# Side-chain replacements in a minibinder against a polymerase beta nucleotidyltransferase domain-containing protein

The target is a bacterial polymerase beta nucleotidyltransferase domain-containing protein.

Target sequence: MELDTVTVTQRKEALERELHRIIATLIEQYKPEKIILFGSLATGRMHEWSDIDLLIIKETDKRPLDRPTDIMAMRNYPRIAMDIFIYTPQELAYLMKHGSQFIEEILEQGKVLYEKDNQGVASSSA

Starting minibinder: QVPFDELDEREAFRYYKRFKRELRRRGKPVRRSFVKRWKGYRVYLKRERGNWYAFVFEADDGRIVMLFAFRLN

Predicted structure:
Amino acid sequence: MELDTVTVTQRKEALERELHRIIATLIEQYKPEKIILFGSLATGRMHEWSDIDLLIIKETDKRPLDRPTDIMAMRNYPRIAMDIFIYTPQELAYLMKHGSQFIEEILEQGKVLYEKDNQGVASSSA
Amino acid sequence: QVPFDELDEREAFRYYKRFKRELRRRGKPVRRSFVKRWKGYRVYLKRERGNWYAFVFEADDGRIVMLFAFRLN
Repeated sequence: MELDTVTVTQRKEALERELHRIIATLIEQYKPEKIILFGSLATGRMHEWSDIDLLIIKETDKRPLDRPTDIMAMRNYPRIAMDIFIYTPQELAYLMKHGSQFIEEILEQGKVLYEKDNQGVASSSA
Repeated sequence: QVPFDELDEREAFRYYKRFKRELRRRGKPVRRSFVKRWKGYRVYLKRERGNWYAFVFEADDGRIVMLFAFRLN
């Protein structure tokens, strides 16, 4: 019996439905510059307890502690577990210039789901 | 505020995910005044509204070097 495989498939489908809702809401209400999915959902190494992991690039003057507030205030925000990491474009550029392995891994193994003023960069980034 | 610290972001992310896994296993809310030292940083949980939380890594000089926002349900 392949019950564990069916459970993971059902979990994946549920997460993908919620992800679609989350991305649409973020684009409409938060208006980020870029949204990158990473973690097990992006790599396909999902298990029953996988979460949605998002790196959000947002131009903002807010201090890091204050940045999630606008996301937390969105209408129709997701009811499913999710992790959000928010950097400015300048912070992303700094981390890339200084060789952040975490950011490099996200950019290599992640999936760009939205990019403002661009159709999803597909050059040498993976 | 651009991160300048020597924080290993991958290890911080793994520590955070381990914390979340434990939180789910317990099924109970985290204490209001959670503060812990991890690899020289102050690590704490700040409760926000709507079942949102911020898991924060803070350097000695008060800079927030990494933050994970998450929702429990």

All structures and binding outcomes described here are computed predictions, not measurements.

## V2T + A54P

Binder loop residue V2 rests against target Y94, while A54, in strand 3, has no consistent target contact. The V2T + A54P variant should bind far less tightly than the starting design. No reliable pose emerges. Proline may disrupt the strand's backbone hydrogen bonding, but the two replacements cannot be separated.

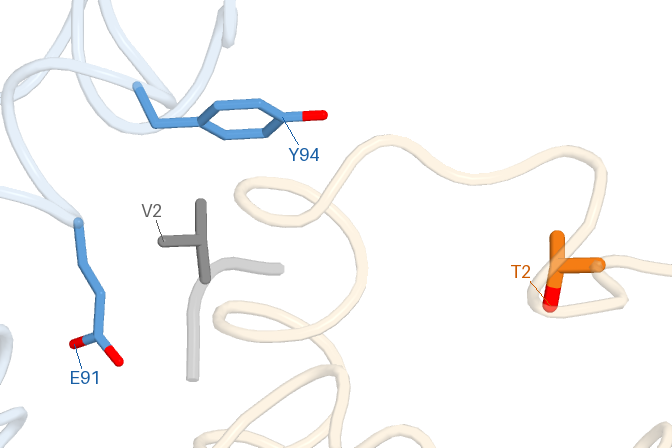
V2T overlaid on the earlier pose near target E91 and Y94, with the old side chain gray, the new one orange and target residues blue. In every panel, a dashed line is a polar contact in that particular model; the description keeps to bonds found in a majority of the models.

## L67F

L67, in binder strand 4, touches target L65. L67F is predicted to disfavor binding relative to the starting design, still the running best. The ring reaches target P64 and P68 as well as L65, so lost contact does not explain the result; leucine's shape may simply fit better.

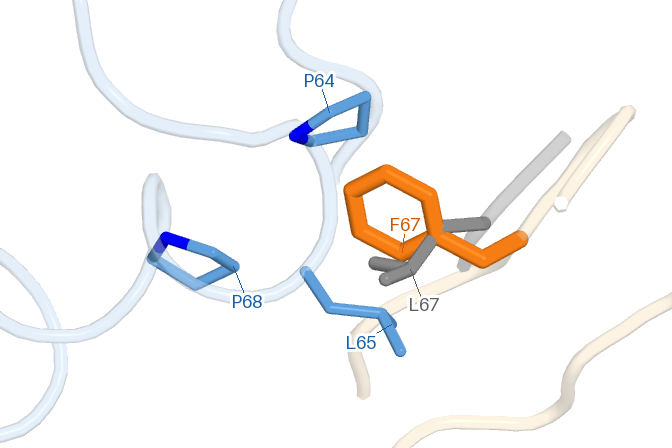
L67F beside target P64, L65 and P68.

## F13M

F13, in binder helix 1, lies against target F38 and F102. Carrying F13M, the modelled complex appears less stable than the running best. Methionine keeps both partners and adds target F85, but a flexible chain probably suits this aromatic cluster less well than a rigid ring.

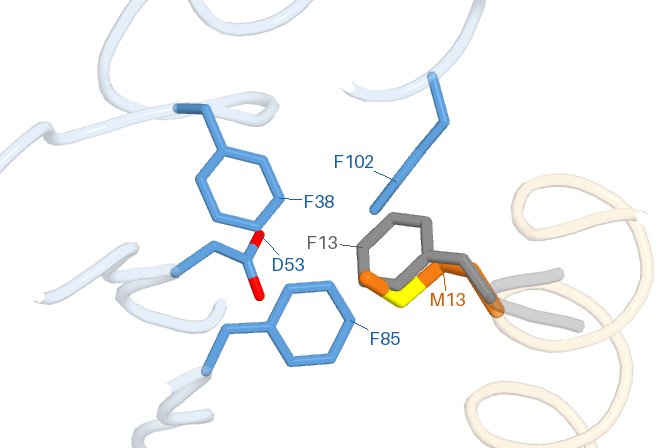
F13M with target F38, D53, F85 and F102.

## E48L + M66F

Binder E48, in strand 2, touches target M72, and M66, in strand 4, touches target F102. The E48L + M66F variant should bind more tightly than the running best, and both replacements are carried forward. L48 spans target P68 and M72, F66 meets target F85 and F102, and binder L67 gains target P64. Removing a charge from a nonpolar patch and adding a ring to the aromatic cluster could both help, though neither is tested alone.

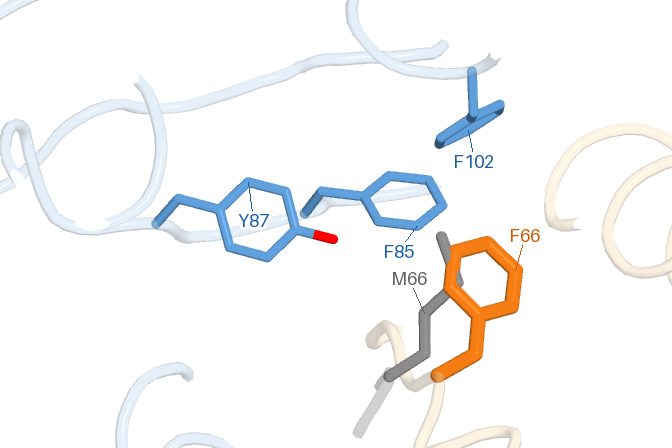
M66F with target F85, Y87 and F102.

## A54L

A54, in binder strand 3, only grazes target L65. A54L favors binding in the prediction, and this design becomes the running best. Leucine now sits against L65, while binder K46 loses contact with that residue. The longer nonpolar side chain likely fills space that alanine leaves open.

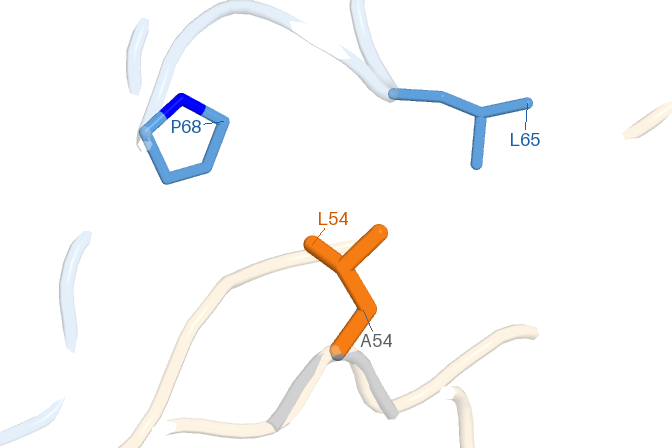
A54L near target L65 and P68.

## P3F + I64E

Of these binder loop residues, P3 has no lasting target contact and I64 touches target L65. Carrying P3F + I64E, the modelled complex appears much less stable than the running best. Neither new side chain holds a contact. Despite gains elsewhere, binder F13 loses target D83 and binder L48 loses target P68, suggesting a shifted pose that cannot be assigned to either replacement.

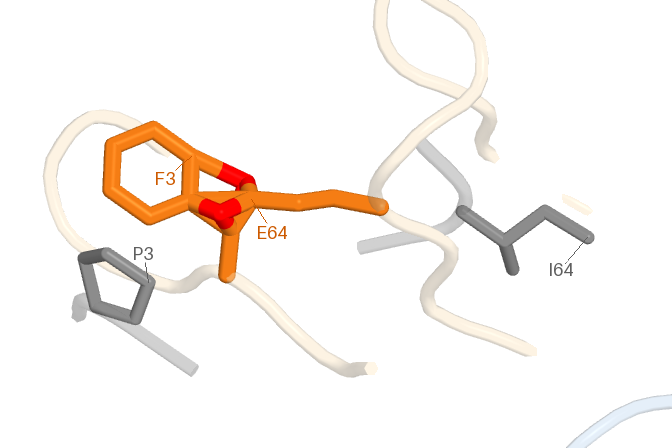
P3F + I64E, with the old binder overlaid on the new pose and no target residue close enough to draw.

## D5E + I64E

Binder D5, in the N-terminal loop, has no regular partner, and I64 touches target L65. The D5E + I64E variant should bind about as well as the running best and is not retained. E5 remains free and E64 keeps the L65 contact, probably through the nonpolar stem of glutamate.

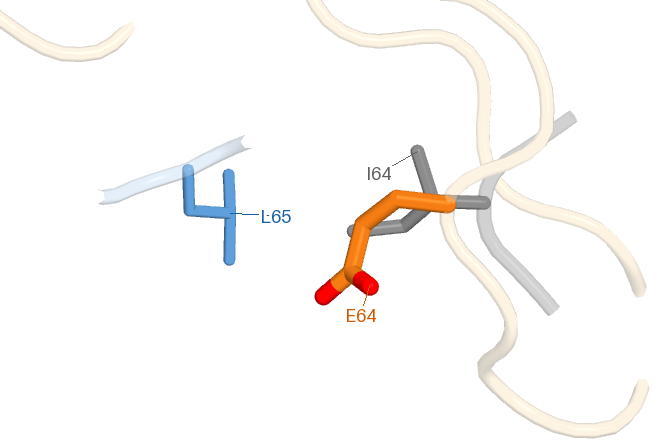
I64E beside target L65.

## I64E

Here binder I64, next to target L65, is replaced alone. I64E has a roughly neutral influence on predicted binding and is not kept. E64 again touches L65, and binder W52 gains a hydrogen bond to target Y77. This loop position evidently tolerates a charge, so I64E alone does not account for the P3F + I64E result.

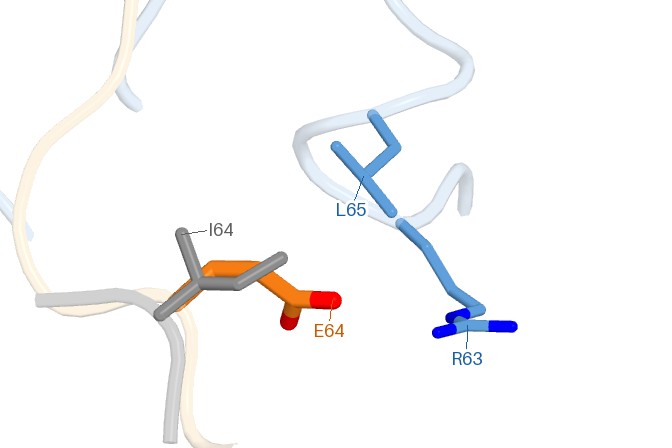
I64E with target R63 and L65.

## W52R

W52, in binder strand 3, contacts target M72, Y77, M82 and I84. Carrying W52R, the modelled complex appears far less stable than the running best. Arginine touches M72 and hydrogen-bonds to its backbone, but gives up the other partners. A narrow, charged side chain is probably a poor substitute for the broad indole ring on this hydrophobic surface.

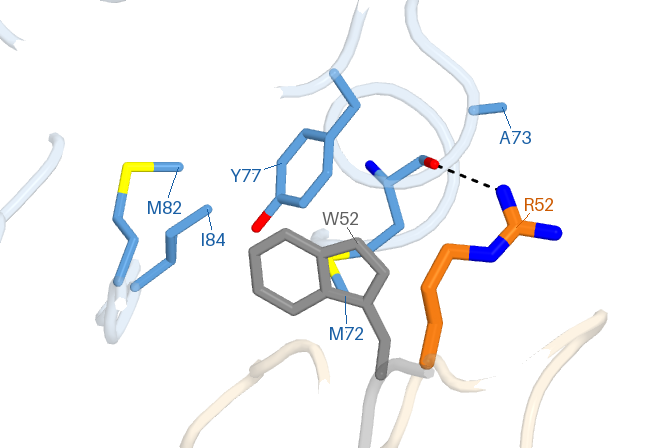
W52R with target M72, A73, Y77, M82 and I84.

## P3F

Binder loop residue P3 makes no persistent target contact. The P3F variant should bind about as well as the running best, which stays unchanged. F3 reaches target Y87, E91, Y94 and L95, perhaps too loosely to matter. With each replacement neutral alone, the large predicted loss for P3F + I64E remains unexplained.

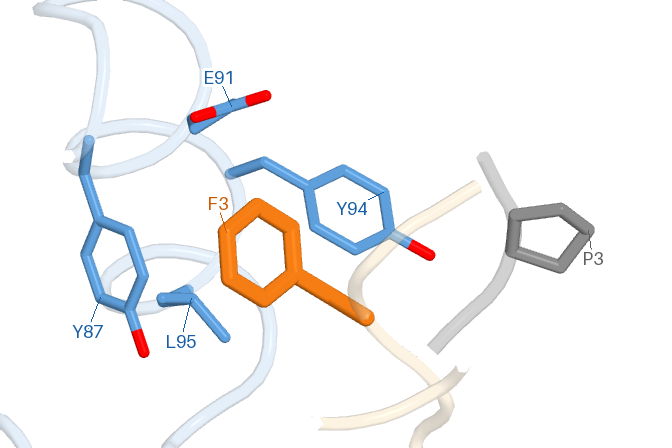
P3F near target Y87, E91, Y94 and L95, with the old binder overlaid on the new pose.

## D5E

Binder D5 lies in the same loop, also without a stable partner. D5E is predicted to have little influence on binding and is not carried forward. E5 likewise stays free, although binder W52 gains contact with target I71 and a hydrogen bond to target Y77. Keeping the same charge outside the interface presumably changes little.

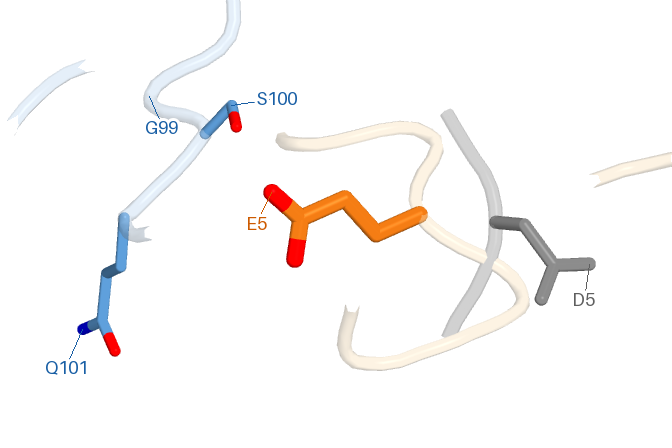
D5E near target G99, S100 and Q101.

## K20N

K20, in binder helix 1, forms salt bridges with target D51 and D83. Carrying K20N, the modelled complex appears less stable than the running best. Asparagine, shorter and uncharged, only brushes these aspartates. New contacts elsewhere, including binder R25 with target W49, apparently fail to make up for the lost charge pairing.

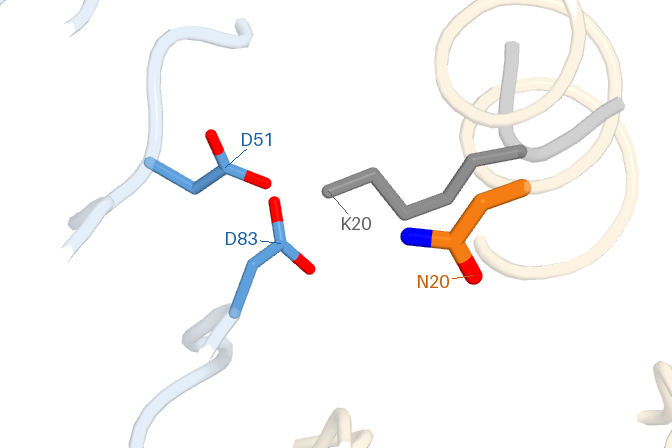
K20N with target D51 and D83.

## P3F + K46F

Neither binder P3 nor K46, in strand 2, touches the target consistently in the running best. The P3F + K46F variant should bind much less tightly. F3 skims target L95 and F46 finds no partner, while binder F13, L48 and L54 lose target D83, P68 and L65, respectively. K46F may disturb the neighboring leucines, but it is not tested alone.

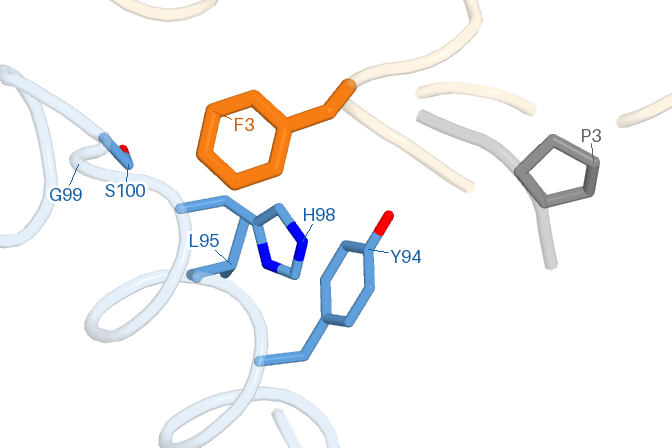
P3F near target Y94, L95 and H98, with the old binder overlaid on the new pose.

## A69P

A69, in binder strand 4, touches target P68 and forms a backbone hydrogen bond with target I84. A69P strongly disfavors binding in the prediction. The P68 contact survives, but the hydrogen bond disappears, binder W52 loses I84, and binder F66 loses target F85 and F102. Proline has no amide hydrogen and likely breaks the strand pairing that positions these side chains.

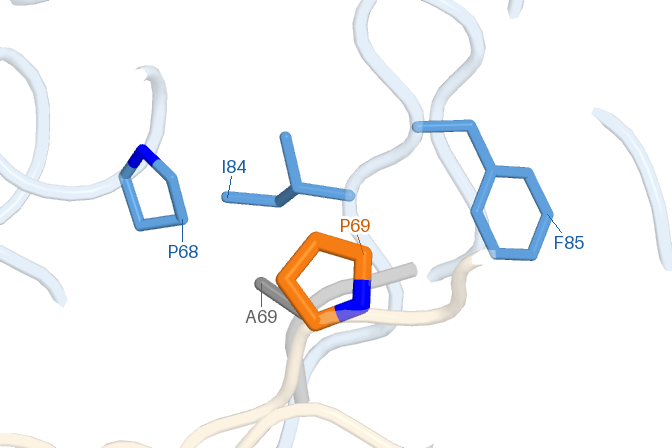
A69P with target P68, I84 and F85.

## Y16R

Y16, in binder helix 1, lies against target D83 and hydrogen-bonds to it. Carrying Y16R, the modelled complex appears much less stable than the running best. R16 forms salt bridges with target D53 and D83, but binder K17 loses its own bridges to both, and binder F13 loses D83. Arginine seems to compete for aspartates that are already paired.

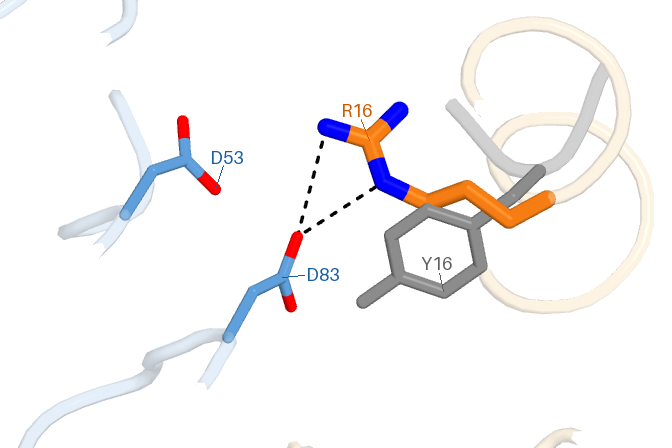
Y16R with target D53 and D83.

## P3F + E9Q

Binder P3 has no fixed partner, whereas E9, in helix 1, hydrogen-bonds to target S100 and touches target F102. The P3F + E9Q variant should bind about as well as the running best and is not adopted. F3 makes no lasting contact, and Q9 keeps F102 without the S100 bond. That bond and the negative charge therefore seem dispensable, at least alongside P3F.

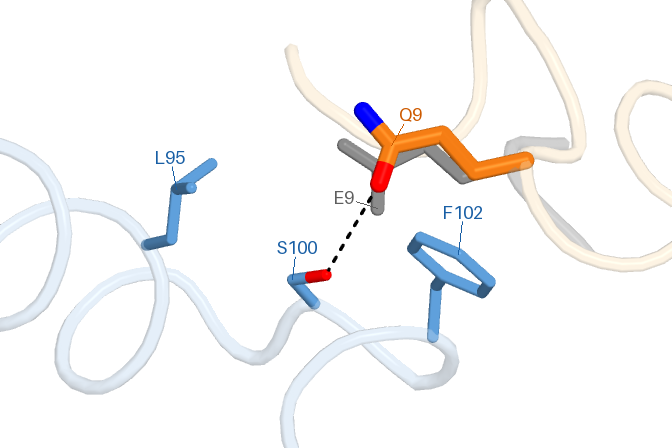
E9Q with target L95, S100 and F102.

## N73L

N73, the binder's C-terminal residue, lightly touches target R79, I80 and A81. N73L is predicted to disfavor binding strongly. Leucine settles against I80 and A81, while binder F13 loses target D83 and binder L48 loses target P68. The local contacts do not explain so large an effect, though the distant losses hint at a shifted pose.

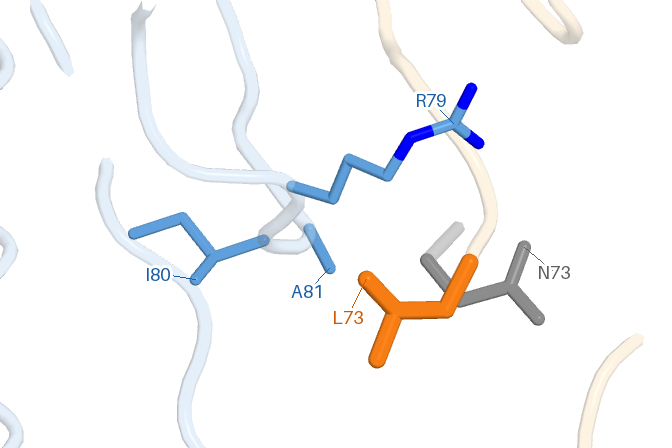
N73L with target R79, I80 and A81.

## F66W

F66, in binder strand 4, sits against target F85 and F102. Carrying F66W, the modelled complex appears far less stable than the running best. Tryptophan loses both partners and only grazes target Y87, and binder R10 loses target F102 and its hydrogen bond to target Q101. The larger ring probably overfills a site that accommodates methionine or phenylalanine.

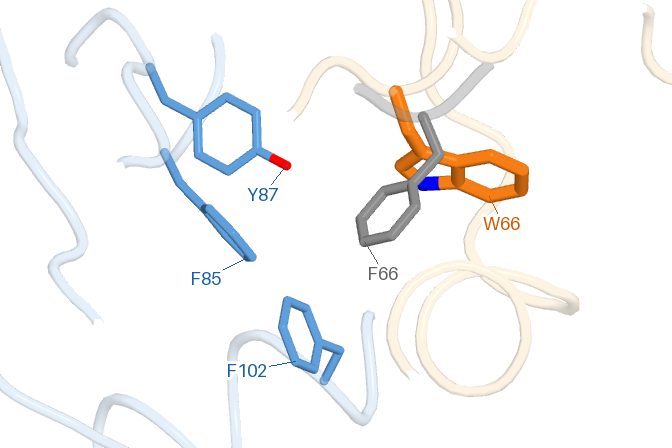
F66W with target F85, Y87 and F102.

## Final design

The best design overall carries E48L + M66F + A54L. It is predicted to bind far better than the starting design, with a confidently modelled interface.

Final sequence: QVPFDELDEREAFRYYKRFKRELRRRGKPVRRSFVKRWKGYRVYLKRLRGNWYLFVFEADDGRIVFLFAFRLN

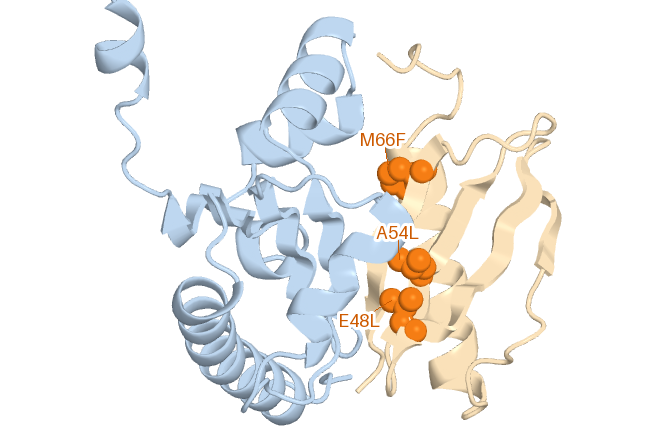
The final complex, with the target pale blue, the binder pale orange and side chains that differ from the start shown as orange spheres.

## What the target wants from a binder

The predictions favor a binder whose strand 4 pairs with the target backbone, through A69 to target I84 and R71 to target M82, with hydrophobic side chains around it. Binder F13 and F66 suit the aromatic cluster of target F38, F85 and F102, and W52 covers target M72, Y77, M82 and I84. Leucines at binder positions 48, 54 and 67 suit the helical patch of target P64, L65, P68 and M72, although the support for L48 and F66 comes from their joint replacement.

Target D51, D53 and D83 favor long, positive side chains, supplied by binder K17, K20 and R24, with a neutral, hydrogen-bonding tyrosine at position 16. Binder positions 3, 5, 9 and 64 accept the replacements tried without predicted gain, though P3F features in some poorly predicted combinations.

The predictions argue against proline in the binder's strands, arginine at 16 or 52, methionine at 13, asparagine at 20, larger rings at 66 or 67, and leucine at 73. Added contacts alone do not signal better predicted binding, especially when they displace existing ones.